Client: The target is an SH3 domain-containing protein from Hyphomicrobiales, and the site spans several strands and their neighboring loops.

Target sequence: MKTRMVWLGVLIASPLFSHTAQAACREPQTGTNAAPLFSPPLAMVVTGAGRLPFYTAPDSHCAMKAVFVIPNDQLIAYAQTNSGWASVMYTNPKTGKDISGWVKAARLKTSGTMGPQQ

Starting nanobody: EVQLVESGGGLVQAGGSLRLFCAASGFTFSGAIVAWLRQAPGKRREWVAMISPSGRARYADSVKDRFTISRDNAKNTVSLQMNSLKPEDTAIYFCAAIDLAKGLYNLNYDHWGQGTQVTVSS

A model of the two together, with the target as the first chain:
């Protein structure tokens, strides 16, 4: 009777949690009512104090390790969710390398647009 | 002296395609943000598309899914593939560049082409 301890049941439960974690950090489709586009894209400056981390998705659990900008850094913003996240690009002015991701929009202030207003 | 030169404009029927090119001399696109803008008769100049140094592209809603911007850093060119053209796409198309060493603070593109005419007949 005790040799029937169903260790097989524990293994079956493992697949479900992987699916949930993947969905939590999936980048949303922009240009929707939930994440409307800026047209044209915005020039923005980082405000406040301290590092502003980048995220792979608009979710606080999706931080990119050691990827951040600092106050007065300049970003191009493409979209913003209704929940206060901005889809942005940072371009290093010295090297020309760019980094894309999501940041908290409350730490950003518009400094211009990347073209004439529509 | 920096020059941006657009080419590939012309007359095309509605539903047709054109490919625009922008070639730079005296300036290297590889560290620049490059954009296409257009101005229709009697209208303000409007942003159409942009491409980052790493090749990330963004589009105005009016051209999304019909136009594709791309860059060829080896040839120092940027192109705009325009498909499913409509009469409302009729405009002078301008190539413009932002020198990232000068920052991103304003709407001032540092370099502009002279423009190329695109005319879409019904």
């Amino acid at each position: 009777m005790k040799t029937r301890m169903v260790w097989l049941g524990v293994l079956i439960a493992s697949p479900l949690f992987s699916h949930t974690a993947q969905a939590a950090c999936r980048e949303p489709q922009t240009g929707t009512n939930a994440a409307p586009l800026f047209s044209p894209p915005l020039a923005m400056v980082v405000t406040g104090a301290g590092r502003l981390p980048f995220y792979t998705a608009p979710d606080s659990h999706c931080a990119m390790k050691a990827v951040f900008v600092i106050p007065n850094d300049q970003l191009i913003a493409y979209a913003q969710t209704n929940s206060g996240w901005a889809s942005v690009m940072y371009t290093n002015p010295k090297t020309g390398k760019d980094i894309s991701g999501w940041v908290k929009a409350a730490r950003l202030k518009t400094s211009g647009t990347m073209g004439p207003q529509q | 002296e920096v020059q941006l030169v657009e080419s590939g404009g012309g007359l095309v029927q509605a539903g047709g395609s054109l490919r625009l090119f922008c070639a730079a001399s005296g300036f290297t696109f590889s560290g620049a943000i490059v954009a296409w803008l257009r101005q229709a008769p009697g209208k303000r100049r409007e942003w159409v598309a942009m491409i980052s140094p790493s090749g990330r592209a963004r589009y105005a809603d009016s051209v999304k899914d019909r136009f594709t911007i791309s860059r060829d850093n080896a040839k120092n060119t940027v192109s705009l593939q325009m498909n499913s053209l409509k009469p409302e796409d009729t405009a002078i198309y301008f190539c413009a560049a932002i020198d990232l060493a000068k920052g991103l603070y304003n709407l001032n593109y540092d370099h502009w082409g002279q423009g190329t005419q695109v005319t879409v007949s019904s």

Consultant: Every structure and binding effect here is inferred by computation, not observed. Numbering runs sequentially along each chain, without an antibody scheme, and all mutations are in the binder.

Client: With the start as the reference, what about glutamate in place of Pro53 and alanine in place of Tyr109?

Consultant: The pair is expected to hurt. In CDR2, Glu53 hydrogen-bonds to target Thr91 but brings negative charge near target Asp98. In CDR3, alanine loses tyrosine's hydrogen bond to the target's Met114 backbone. The binder shifts, and either mutation could be responsible.

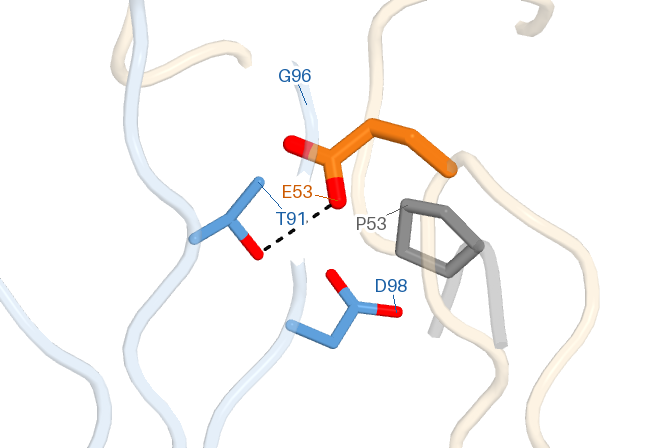
Glutamate in place of Pro53 near target Thr91 and Asp98, with the old side chain gray, the new orange and target residues blue. Here and below, any dashes link polar atoms that lie close in one sampled model; some don't hold up in repeat predictions, and the text doesn't count them.

Client: And isoleucine in place of Ser52, aspartate in place of Arg58, asparagine in place of Leu100 and histidine in place of Asn106?

Consultant: The calculation strongly disfavors them and cannot place the binder reliably. Ser52's hydrogen bond to target Asp98 becomes impossible, but the four effects cannot be separated.

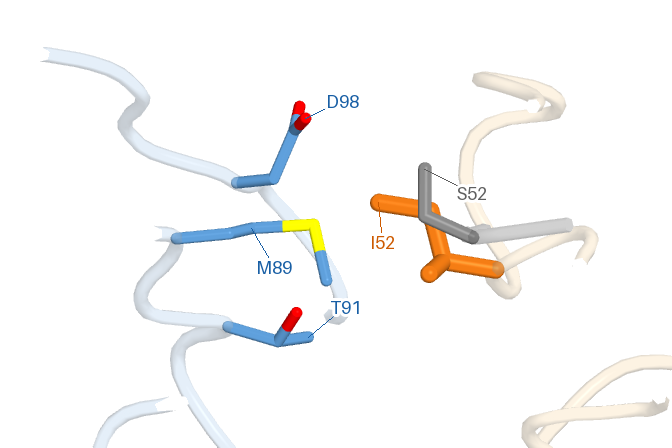
Isoleucine in place of Ser52, with target Met89, Thr91 and Asp98.

Client: What about lysine in place of Ser54 and glycine in place of Leu100?

Consultant: This variant is expected to be a much stronger binder and becomes the reference. Lys54 trades serine's hydrogen bonds for contact with target Lys97 and Asp98, whose negative charge may suit it. Gly100 gives up leucine's contact with target Thr91, and the binder repositions. Neither mutation earns sole credit.

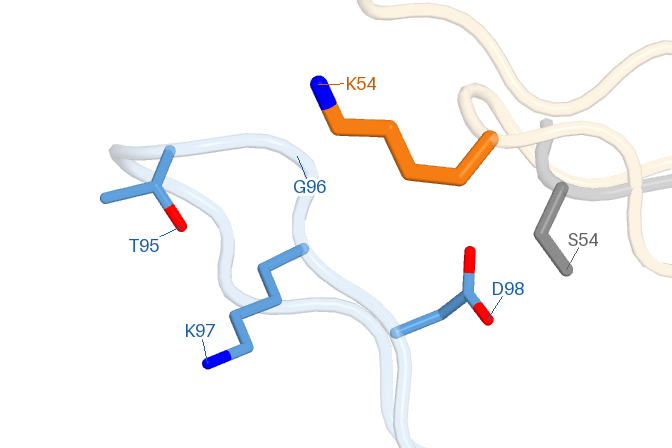
Lysine in place of Ser54, with target Lys97 and Asp98.

Client: Phenylalanine in place of Tyr105 and valine in place of Leu107?

Consultant: They are predicted to be strongly deleterious. In CDR3, Leu107 lies against target Ala43, Gln74, Leu75 and Ile76, whereas the shorter valine only grazes the surface. Phe105 finds new contacts, including target Val45, that apparently cannot compensate.

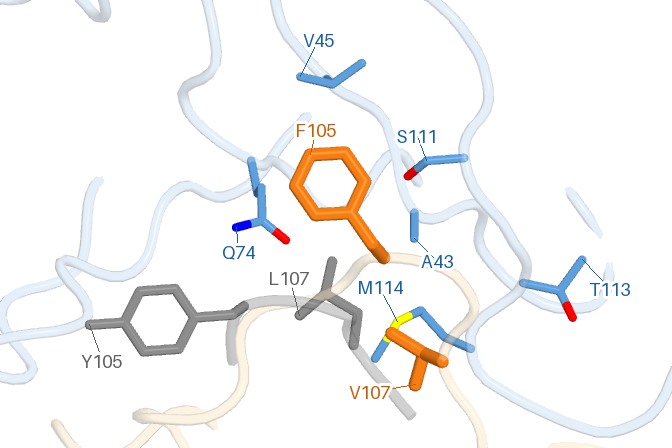
Valine in place of Leu107 and phenylalanine in place of Tyr105 near target Ala43, Val45 and Gln74, with the old binder overlaid on the new pose.

Client: How about alanine in place of Arg56 and serine in place of Leu104?

Consultant: The combination is predicted to be neutral, so the reference stays. Arg56's salt bridge to target Asp98 disappears, as does Leu104's contact with target Thr91. Binder Ile33 and Tyr105 settle against that threonine, perhaps offsetting the losses.

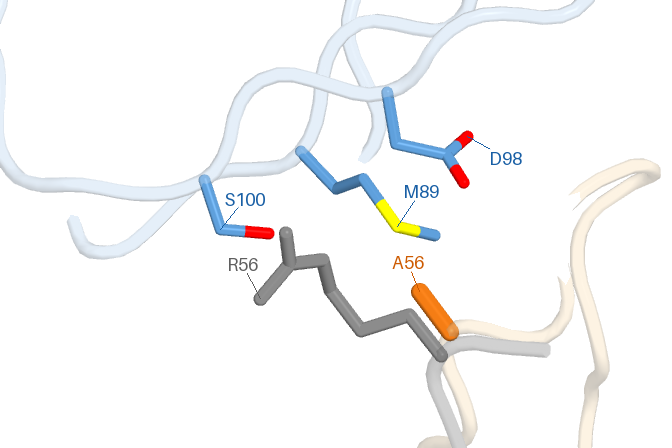
Alanine in place of Arg56, with target Met89, Asp98 and Ser100.

Client: Valine in place of Leu104 and lysine in place of Tyr109?

Consultant: A much weaker binder is expected. Val104 loses leucine's contacts with target Thr91 and Pro93, Lys109 loses the hydrogen bond to target Met114, and the pose moves. Since the previous variant tolerates serine at 104, suspicion falls on removing the tyrosine.

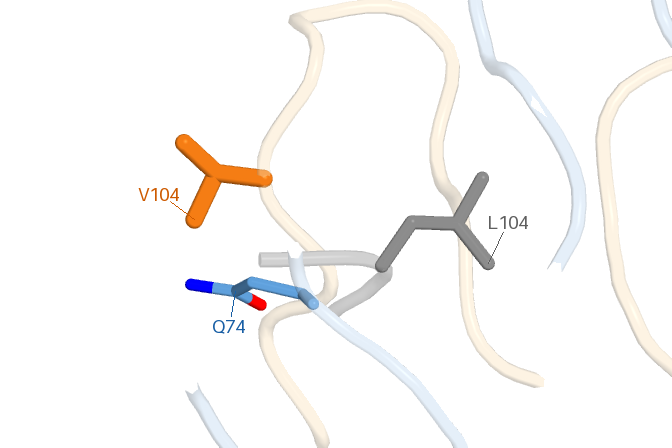
Valine in place of Leu104 near target Gln74, with the old binder overlaid on the new pose.

Client: What of threonine in place of Lys54 and lysine in place of Arg58?

Consultant: The calculation disfavors this CDR2 pair. Thr54 hydrogen-bonds to target Asp98, much as serine does. Lys58 still meets target Tyr78 but lacks arginine's hydrogen bond to target Ser100. Adding hydrogen bonds at one position evidently guarantees little.

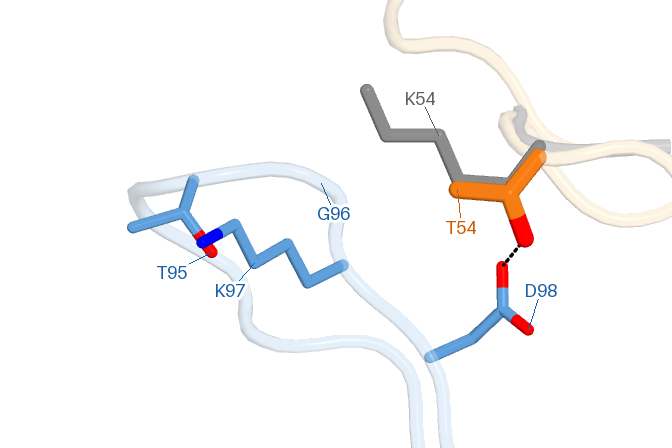
Threonine in place of Lys54, with target Lys97 and Asp98.

Client: And tryptophan in place of both Ile33 and Tyr105, glutamate in place of Pro53 and arginine in place of Gly100?

Consultant: These are expected to hurt badly, and no dependable arrangement emerges. Every side chain grows, so crowding around target Thr91 and Pro93 is plausible, though unconfirmed.

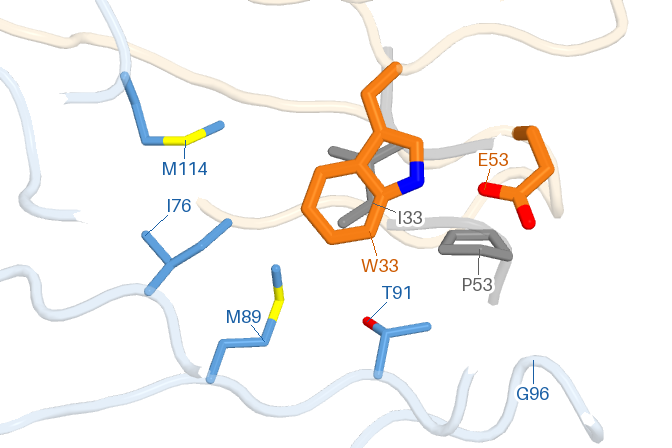
Tryptophan in place of Ile33 and glutamate in place of Pro53, with target Ile76 and Thr91.

Client: Methionine in place of Ser52, serine in place of Arg56, phenylalanine in place of Tyr105 and lysine in place of Tyr109?

Consultant: The set is strongly disfavored by the calculation. It removes side chains that bond to target Asp98 and Met114, but the new placement is too uncertain to interpret.

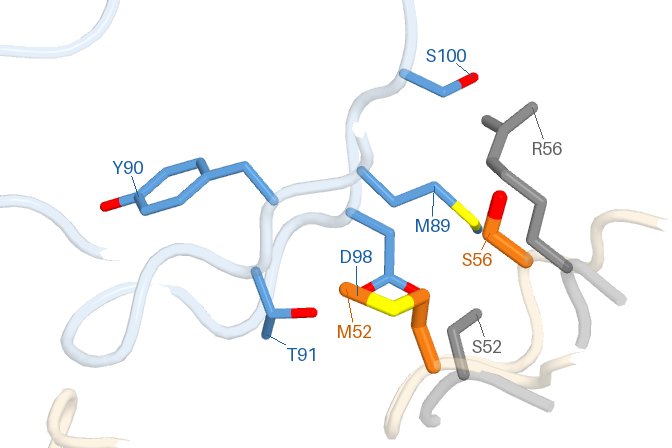
Methionine in place of Ser52 and serine in place of Arg56, with target Met89, Asp98 and Ser100.

Client: What about tyrosine in place of Arg56 and asparagine in place of Tyr105?

Consultant: This is expected to be a weaker binder. Tyr56 rests against target Asp98 and Ser100 without a salt bridge. Asn105 keeps the backbone hydrogen bond to target Gln74 but loses the ring's contact with target Pro93. Binder Trp47 also leaves target Tyr78, so the losses may add up.

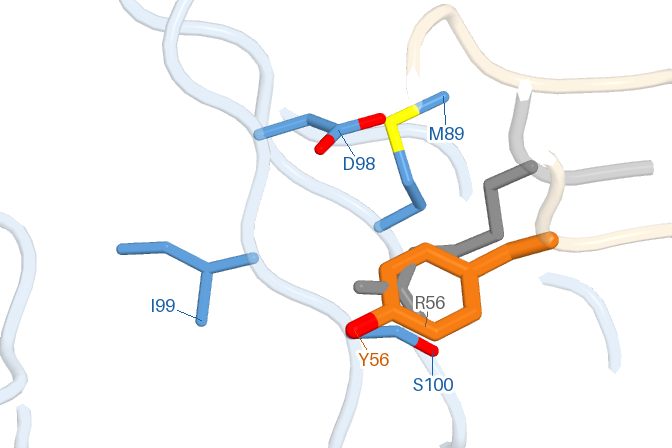
Tyrosine in place of Arg56, with target Asp98 and Ser100.

Client: Leucine in place of Gly31 and methionine in place of Leu104?

Consultant: The pair is predicted to be beneficial and joins the reference. In CDR1, Leu31 reaches target Thr95, where glycine has no side chain to offer. Met104 keeps contact with target Pro93, while binder Ile33 takes over at target Thr91. The added nonpolar contact may explain the gain.

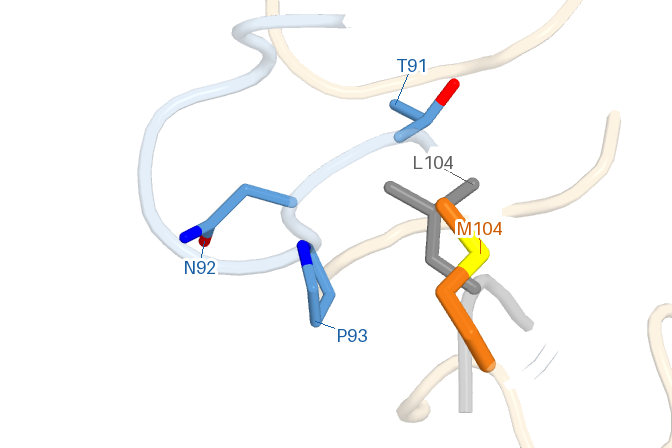
Methionine in place of Leu104, with target Thr91 and Pro93.

Client: And proline in place of Leu31 with leucine in place of Arg56?

Consultant: That is expected to hurt greatly. Pro31 lets go of target Thr95 and may constrain the loop. Leu56 still touches target Met89 and Asp98 but cannot make arginine's polar bonds.

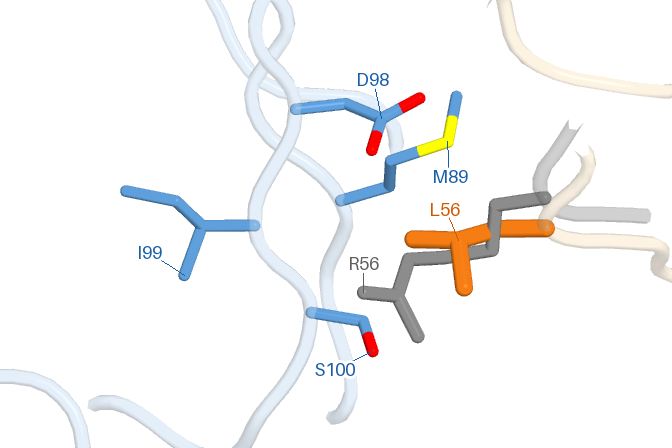
Leucine in place of Arg56, with target Met89, Asp98 and Ser100.

Client: Isoleucine in place of Arg58 and asparagine in place of Tyr105?

Consultant: The predicted effect is strongly deleterious. Ile58 meets target Pro41 and Tyr78 but loses the hydrogen bond to target Ser100, while Asn105's backbone bonds to target Gln74. Binder framework residues Arg45 and Glu46 release target Gln118, which may contribute.

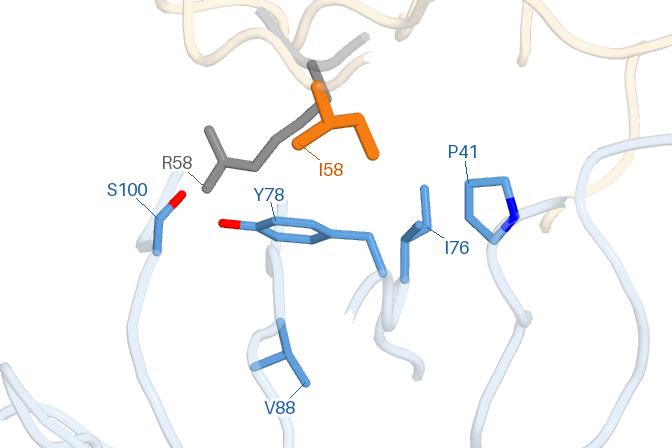
Isoleucine in place of Arg58, with target Pro41, Tyr78 and Ser100.

Client: How about aspartate in place of Leu31 and leucine in place of Tyr105?

Consultant: The calculation heavily disfavors them. Asp31 contacts target Gly96 instead of Thr95, and Leu105 makes the backbone bond to target Gln74. Exchanging a nonpolar contact for a charge at 31 may be the cost.

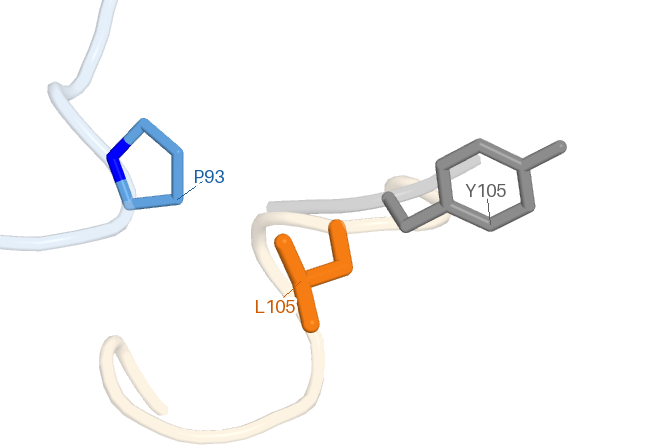
Leucine in place of Tyr105 near target Pro93, with the old binder overlaid on the new pose.

Client: Glutamate in place of Lys54, leucine in place of both Arg58 and Gly100, and lysine in place of Tyr105?

Consultant: Together they are expected to help, and this variant becomes the reference. Leu100 covers target Thr91 and Pro93, Leu58 stays against target Tyr78, and Lys105's backbone bonds to target Gln74. Glu54 hydrogen-bonds to the backbone of target Asp98 despite their like charges. The gains may outweigh that repulsion, but none is isolated.

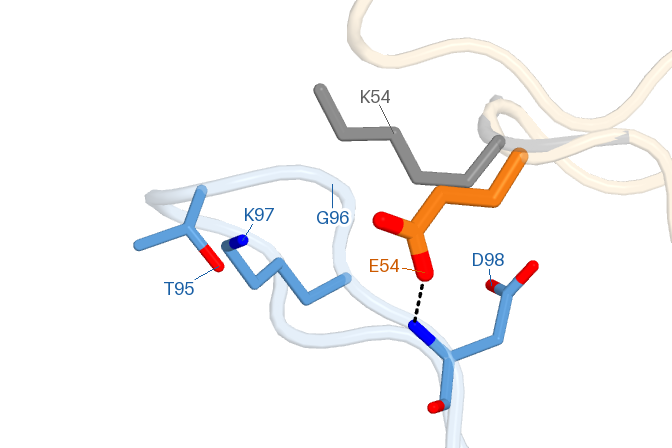
Glutamate in place of Lys54, with target Lys97 and Asp98.

Client: What about arginine in place of Ser30 and glycine in place of Lys105?

Consultant: They are predicted to be neutral, leaving the reference unchanged. Either residue at 30 only brushes target Gly96, and glycine preserves the backbone bond to target Gln74, which needs no side chain.

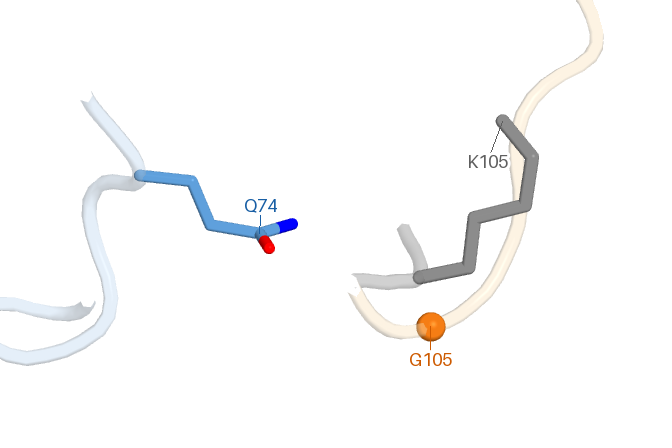
Glycine in place of Lys105, with target Gln74.

Client: Which design comes out best overall?

Consultant: The current reference, expected to be a much stronger binder than the start, with a confidently modelled interface. It carries Leu31, Glu54, Leu58, Met104 and Lys105, with the starting Leu100 restored.

Its sequence: EVQLVESGGGLVQAGGSLRLFCAASGFTFSLAIVAWLRQAPGKRREWVAMISPEGRALYADSVKDRFTISRDNAKNTVSLQMNSLKPEDTAIYFCAAIDLAKGMKNLNYDHWGQGTQVTVSS

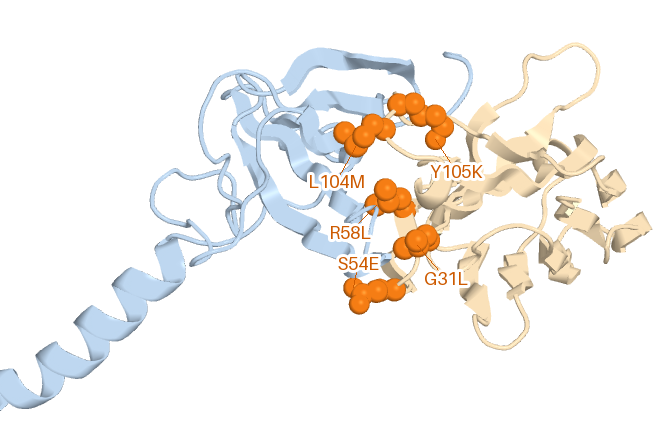
The whole final complex, with the target pale blue, the binder pale orange and side chains that differ from the start as orange spheres.

Client: So what does this target want from a binder?

Consultant: Mutations come in groups here, so individual preferences are inferences. The predictions favor leucine at binder position 107 against target Gln74 through Ile76, tyrosine at 109 bonding to the target's Met114 backbone, and leucine at 31 reaching target Thr95. In the best design, binder Ser52 and Arg56 supply hydrogen bonds to target Asp98 and Ser100, while binder Trp47 and Leu58 give target Tyr78 nonpolar partners.

Binder positions 54 and 100 depend on context: favored variants carry either charge at the former, and glycine or leucine at the latter. Position 105 can contribute through its backbone alone. The predictions argue against shortening Leu107, replacing Tyr109, putting proline or aspartate at 31 or glutamate at 53, and adding several bulky side chains around target Thr91.